# Mutating a minibinder against an Acinetobacter serine hydrolase

The target is a serine hydrolase family protein from Acinetobacter.

Target sequence: MKNVYIIHGYRAVPEDHWFIWLEQHIQQAGATAERIFLADSAHPDPEVWQECLNAQCSVLDENTIIVAHSLGCLSSLNFLSKSLQHSSIAAGIFVSGFTEKLKAIPELDTFIESQRLDDKLLRQKILRRYVFLSSNDPFVPPPLSIRLGQRLNAQLLEIKQAGHFMQEDGYTAFPQLWDVLRPLLSES

Starting binder: MKSRKERRARYLKIFREGFQELKELFESFKSSNPSGKFSRSEIRKLVRAFKQVYRAHARLIANGLVDEEVRSSFNYAEKVLIVAARNKR

Modelled complex:
């Protein structure tokens, strides 16, 4: 039975954008889903976020799938680099992910600089890896998400004119993500 | 059969009880730790207790029941998490 953790990003809450929509679809397909809360997301603290992930993402095994958005991708990858030493997860889907500083949001520089990814371990222990990017993301320029995909040896999935995949960009549903996730839920 | 007034009172009660439980847990861990530091296990318990407060708060939002007292309590609950995580042993 697959279990999915849905992880929001900067200035977001678990009820934002497409997170509830995705949770409902996962549950209707017979899998479990949990929307993760990352405290104080408007003024994120990397250590606080790691403790939130550690407390809530307590089951990490071959049936686990991580779906993360934006800064949540980076924090999740930092968490997984420490937590997957002796286990694997089925997949990771990283929406508008990055590992480099964002010119548009210099307030995040210290947070970004503090994150440490173990690229080799992540490639080995996350069995299927996907990065979604938007052609016109105003916060995360496409090259940054492409480079994350290269670091992870992930499948890159570009969507034209999706902004930052927020409700303001029309993303209260995310069918392209569901098309990737749905078959993963039924794998033995 | 439950009236709208009874249902709204129940939602507030659940939030207040969850909030009080979180406060008591935090104070208990503080009194056990004269250094002001929290173990990983204690932080996990606080995050899980906060998750219950979070869910109750979300229900209050959905029912238009968030007044200043609820808002202040929720802000305090979030500060508990931040303080604990920043003072990990």
């Amino acid at each position: 039975m697959k279990n999915v953790y849905i992880i929001h990003g900067y200035r977001a809450v678990p009820e934002d954008h497409w997170f509830i929509w995705l949770e409902q679809h996962i549950q209707q397909a017979g899998a479990t889903a949990e929307r993760i809360f990352l405290a104080d997301s408007a003024h994120p603290d990397p250590e606080v976020w790691q403790e939130c992930l550690n407390a809530q993402c307590s089951v990490l095994d071959e049936n686990t799938i991580i779906v993360a958005h934006s800064l949540g991708c980076l924090s999740s990858l930092n968490f997984l680099s420490k937590s997957l030493q002796h286990s694997s997860i089925a997949a990771g889907i990283f929406v508008s992910g990055f590992t480099e500083k964002l010119k548009a949001i210099p307030e995040l520089d210290t947070f970004i600089e503090s994150q440490r990814l173990d690229d080799k371990l992540l490639r080995q222990k996350i069995l299927r890896r996907y990065v979604f990017l938007s052609s016109n993301d105003p916060f995360v320029p496409p090259p940054l998400s492409i480079r994350l995909g290269q670091r992870l040896n992930a499948q890159l999935l570009e969507i034209k004119q999706a902004g930052h995949f927020m409700q303001e960009d029309g993303y209260t549903a995310f069918p392209q993500l569901w098309d990737v996730l749905r078959p993963l839920l039924s794998e033995s | 059969m439950k009236s709208r007034k009874e249902r709204r009172a129940r939602y507030l009660k659940i939030f207040r009880e969850g909030f009080q439980e979180l406060k008591e847990l935090f104070e208990s861990f503080k009194s056990s730790n004269p250094s002001g530091k929290f173990s990983r296990s204690e932080i996990r318990k606080l995050v899980r207790a906060f998750k219950q407060v979070y869910r109750a708060h979300a229900r209050l939002i959905a029912n238009g029941l968030v007044d200043e007292e609820v808002r202040s309590s929720f802000n305090y609950a979030e500060k508990v998490l931040i303080v604990a995580a920043r003072n990990k042993r």

Nothing here was measured in a lab: every structure and outcome is a computed prediction.

## I43K/V47L/R48L/R86Y

The binder with I43K/V47L/R48L/R86Y is predicted to fall far short of the current lead, the starting design. It has no reliable pose to inspect, but tyrosine cannot keep R86's salt bridge from helix 3 to target D45. On helix 2, I43K and V47L may disturb packing against target E51, A55 and Q56.

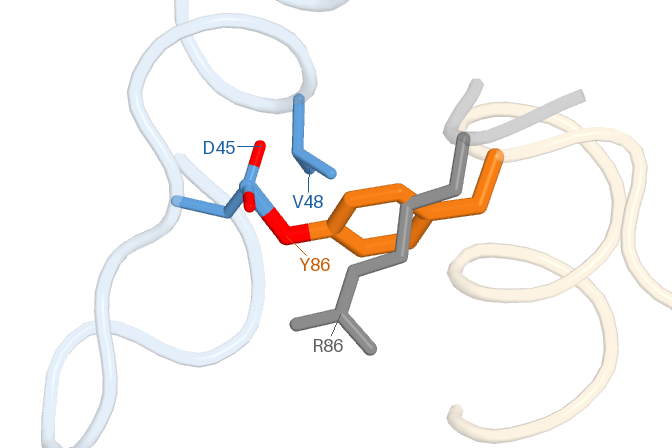
R86Y near target D45 and V48, with the old side chain gray, the new one orange and target residues blue. Throughout, dashed lines are the polar contacts of just the one model drawn; the text goes by what most predictions agree on, which may be fewer bonds.

## K51R/Y54A

Carrying K51R/Y54A on helix 2, the binder is expected to bind worse than the current lead. R51 only grazes target E34, R35 and Q56, where lysine made polar contacts. A54 still touches target F37 but loses P14 and E15. Either loss could matter.

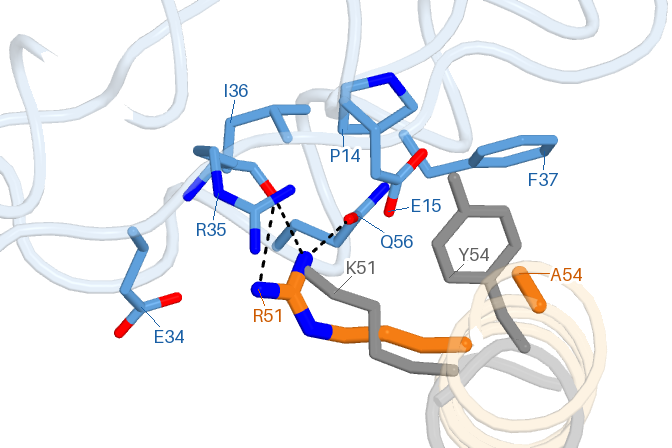
K51R/Y54A with target P14, E15, E34, R35, F37 and Q56.

## Y54V/I82H

With Y54V/I82H, predicted affinity drops sharply, and the binder cannot be placed with confidence. Valine lacks the hydroxyl for bonding to target E15, while polar histidine may suit target V48 less well than I82 does.

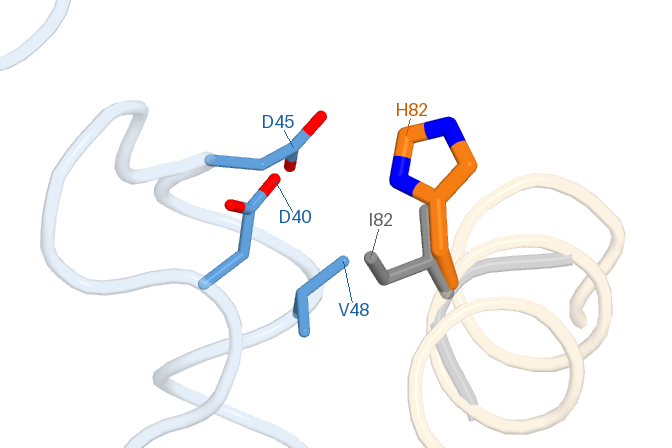
I82H, overlaid on the earlier pose, near target D40, D45 and V48.

## R44N/E78K/L81I/R86H

This mutant is predicted to underperform the current lead badly. K78 gains a salt bridge to target D40 but gives up glutamate's hydrogen bond to that residue's backbone. H86 trades the salt bridge with target D45 for a hydrogen bond, and N44 loses target N54. The new charge pair apparently cannot compensate.

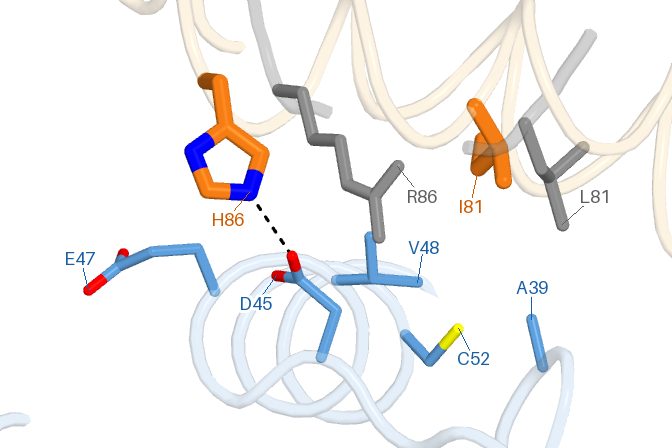
R86H and L81I with target A39, D45, E47, V48 and C52.

## I43H/K51Y

Carrying I43H/K51Y, the binder is modelled to bind far worse. H43 still rests on target E51. Y51 packs against target F37, A55 and Q56 but forfeits the E34 salt bridge, and binder Y54 loses its hydrogen bond to target E15. The bulky ring may unsettle its neighbours.

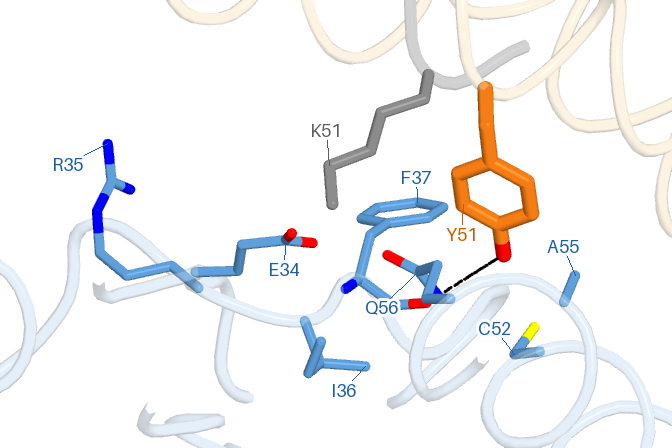
K51Y among target E34, R35, F37, A55 and Q56.

## R48D/K88R

With R48D/K88R, affinity is expected to fall steeply. R88, in the loop after helix 3, keeps the salt bridge to target E51. D48 brings a negative charge near target E34, so repulsion is a plausible cause, though binder I43 and V47 also lose packing.

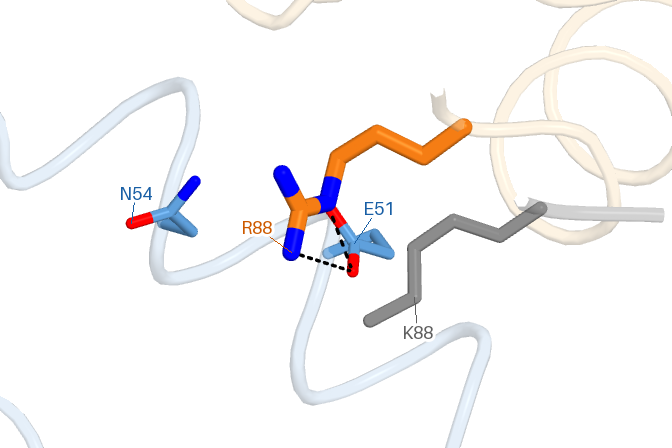
K88R beside target E51 and N54.

## R40E/Y54H/L81F/A85V

The binder with these mutations is predicted to trail the current lead by a wide margin. F81 packs against target F37, A39, C52 and Q56, but the pose shifts. E40 loses arginine's salt bridge to target E51, and helix 2 sheds packing on target E51 and A55. Added bulk on one helix may cost the other its fit.

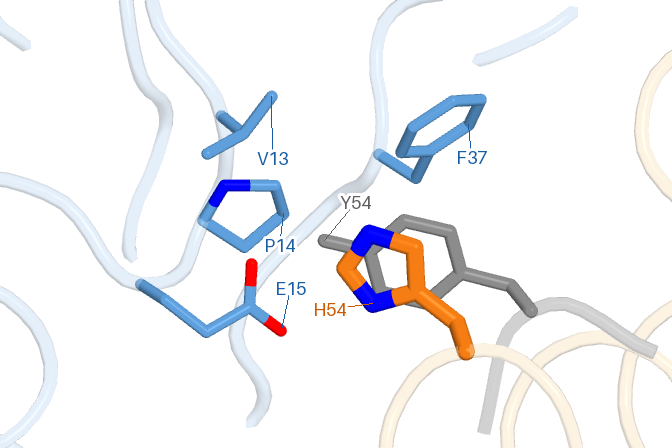
Y54H with target V13, P14, E15 and F37.

## A85I/R86K

Carrying A85I/R86K, the binder is predicted to bind better than the current lead. I85 keeps alanine's contacts with target V48 and E51 and extends to E47. K86 forms salt bridges with target D45 and E47, where arginine reached only D45. Fuller packing and charge pairing both seem to suit this acidic patch, and the mutant becomes the current lead.

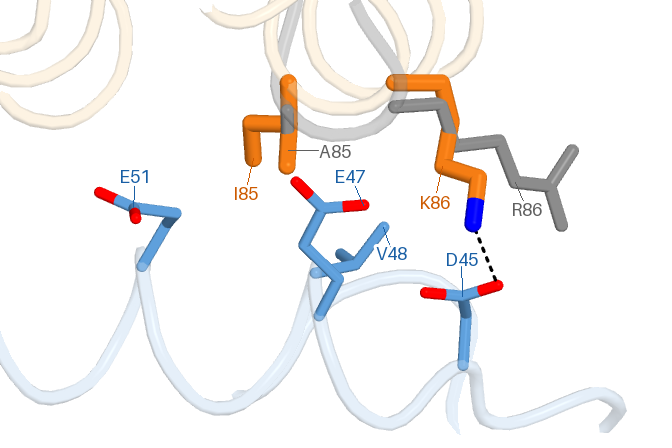
A85I/R86K against target D45, E47, V48 and E51.

## I43N/Y54K/A58N/I85K

With these mutations, computed affinity decreases greatly, and no dependable pose emerges. Polar side chains replace isoleucines that packed around target E51 and the ring that lay on target P14, so lost nonpolar packing is a reasonable guess.

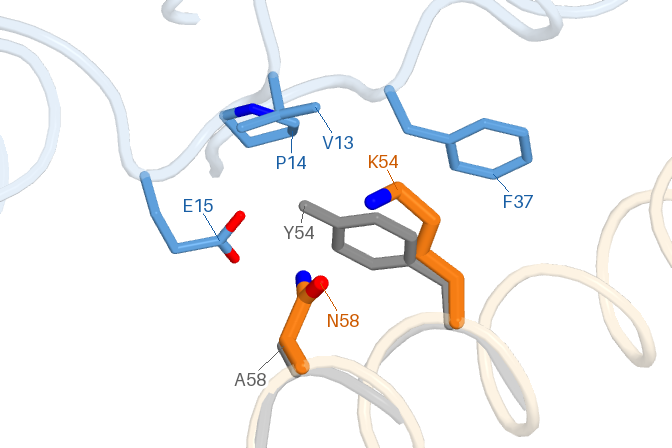
Y54K and A58N, overlaid on the earlier pose, near target V13, P14, E15 and F37.

## R44K/Y54H

The binder with R44K/Y54H is predicted to roughly match the current lead, which is retained. K44 rests on target A55 as arginine did. H54 keeps target P14 but loses E15, suggesting that tyrosine's hydrogen bond is dispensable here.

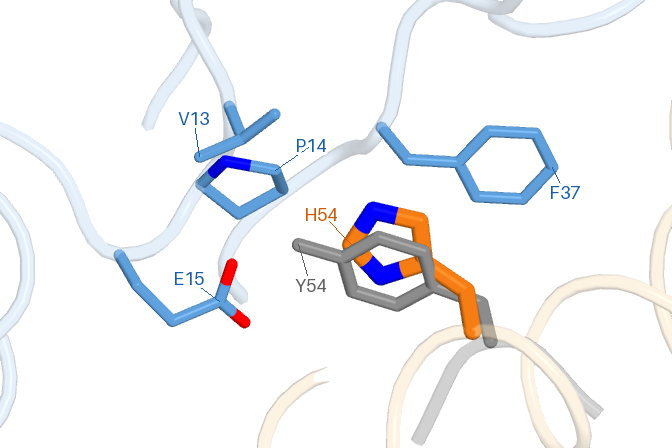
Y54H beside target V13, P14, E15 and F37.

## R48S/K51Y/I85N/K88Q

Carrying these mutations, the binder is expected to bind far worse, and its placement is uncertain. It gives up the lysines that paired with target E34, E47 and E51, along with I85's nonpolar surface and the arginine that bonded to target A55's backbone. Shedding positive charge probably hurts against so acidic a surface.

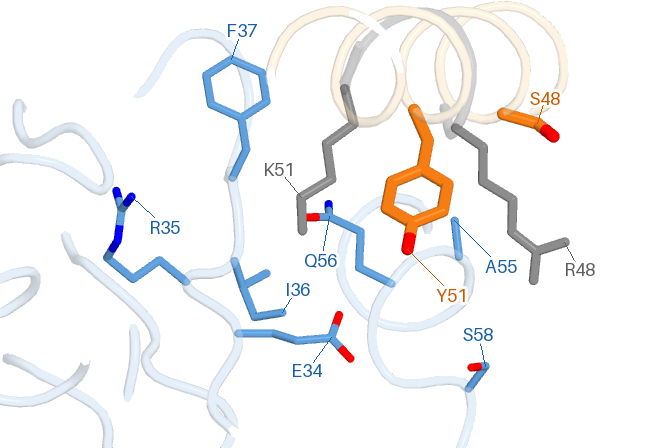
K51Y and R48S with target E34, F37, A55, Q56 and S58.

## R40S/I85A

With R40S/I85A, predicted affinity stays about level, and the current lead stands. S40 loses the salt bridge to target E51, while binder A85 and K86 give up their packing and salt bridge, respectively, with target E47. The contacts do not explain this tolerance, but neither R40 nor I85 looks essential.

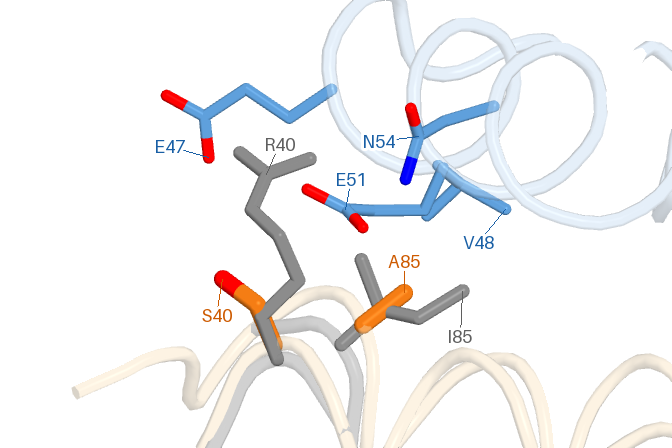
I85A and R40S near target E47, V48, E51 and N54.

## R48W/I82L/K86H/K88R

This mutant is predicted to underperform the current lead severely. W48, L82 and R88 keep their predecessors' contacts. The visible difference is H86, likely uncharged, which hydrogen-bonds to target D45 but loses the salt bridges to D45 and E47. That makes it the main suspect, though it is not tested alone.

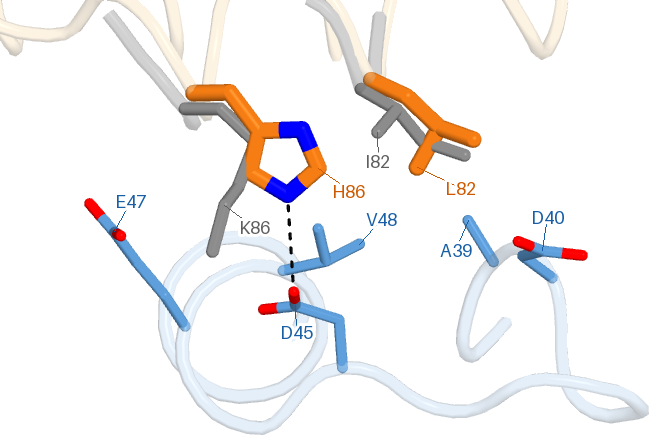
K86H and I82L with target D40, D45, E47 and V48.

## R44Q/K86A

Carrying R44Q/K86A, the binder is modelled to bind much worse. Q44 still touches target A55, but A86 makes no lasting contact. Binder R40 also loses its salt bridge to target E51, and I82 slips off target V48. Again, the charge at binder position 86 appears important.

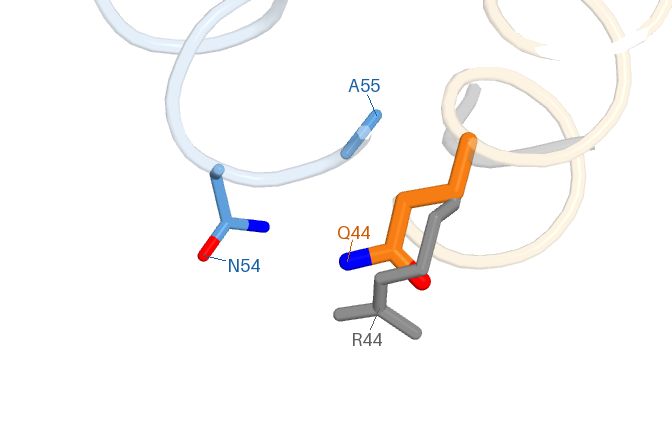
R44Q beside target N54 and A55.

## E78K/L81K

With E78K/L81K on helix 3, affinity is expected to plunge, and no trustworthy pose remains. E78 hydrogen-bonds to target D40's backbone despite their like charges, and lysine cannot serve as the same kind of acceptor. K81 also puts a charge where leucine met target F37. Either could be responsible.

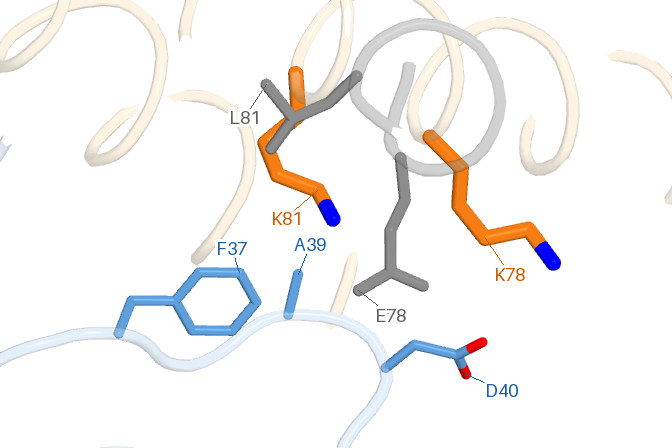
E78K/L81K near target F37, A39 and D40.

## K23M/K51V/Y54H/L65F

The binder with these mutations is predicted to outbind the current lead, and all are carried forward. H54 packs against target V13 and F37 as well as P14 and E15, keeping the E15 hydrogen bond. V51 drops lysine's polar contacts and simply rests on target Q56. M23 in helix 1 and F65 in a loop make no persistent target contact. Since Y54H brought no gain in earlier combinations, its fit may depend on the accompanying mutations.

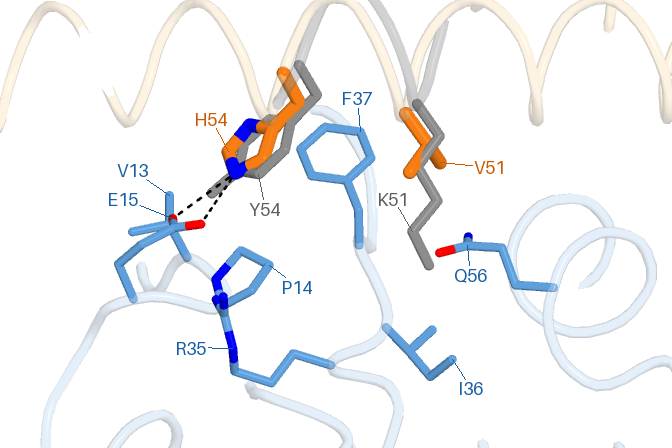
Y54H and K51V with target V13, P14, E15, F37 and Q56.

## R44L/K88R

Carrying R44L/K88R, the binder is predicted to bind worse than the current lead. L44 adds packing on target N54, and R88 adds a salt bridge to target E47, so the contacts do not account for the decline.

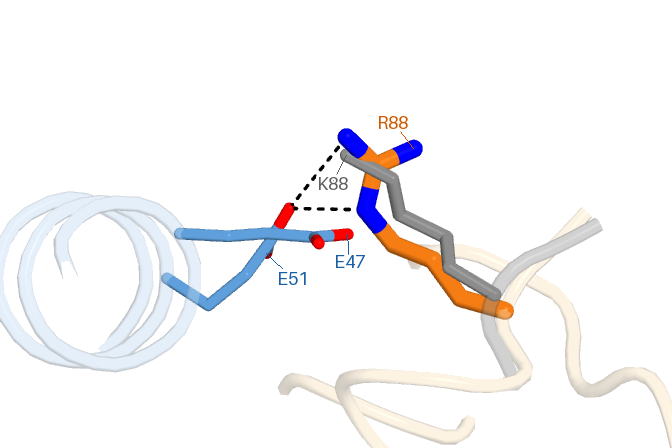
K88R beside target E47 and E51.

## The final design and what the target favors

The best design overall carries K23M/K51V/Y54H/L65F/A85I/R86K. Its interface is confidently modelled, and it is predicted to bind better than the starting design.

Final binder: MKSRKERRARYLKIFREGFQELMELFESFKSSNPSGKFSRSEIRKLVRAFVQVHRAHARLIANGFVDEEVRSSFNYAEKVLIVAIKNKR

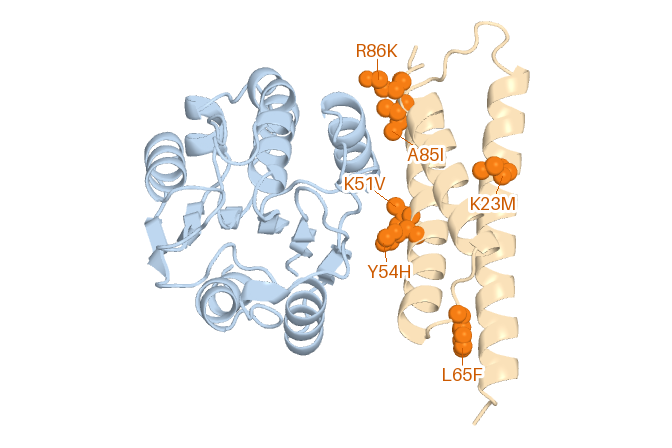
The final complex, with the target pale blue, the binder pale orange and side chains that differ from the start as orange spheres.

Every mutant combines mutations, so preferences at single positions are inferences. On binder helix 3, the predictions favor a positive charge at 86, facing target D45 and E47. The best design uses lysine, and every mutant with tyrosine, histidine or alanine there fares far worse. They also favor keeping E78 at target D40's backbone, and nonpolar residues over target V48: isoleucine at 82, and isoleucine or alanine at 85. Binder K88 pairs with target E51, and every mutant with arginine there loses ground despite keeping that salt bridge.

On binder helix 2, the predictions favor I43 against target E51, V47 against target A55 and Q56, and a histidine or tyrosine ring at 54 over target P14. Binder F50, never mutated, covers target F37. Valine can serve at 51, while 40 and 44 tolerate some change.

The things to avoid in the binder appear to be an acid at 48, tyrosine at 51, lysine at 78, an uncharged residue at 86, and polar replacements at 43, 82 or 85.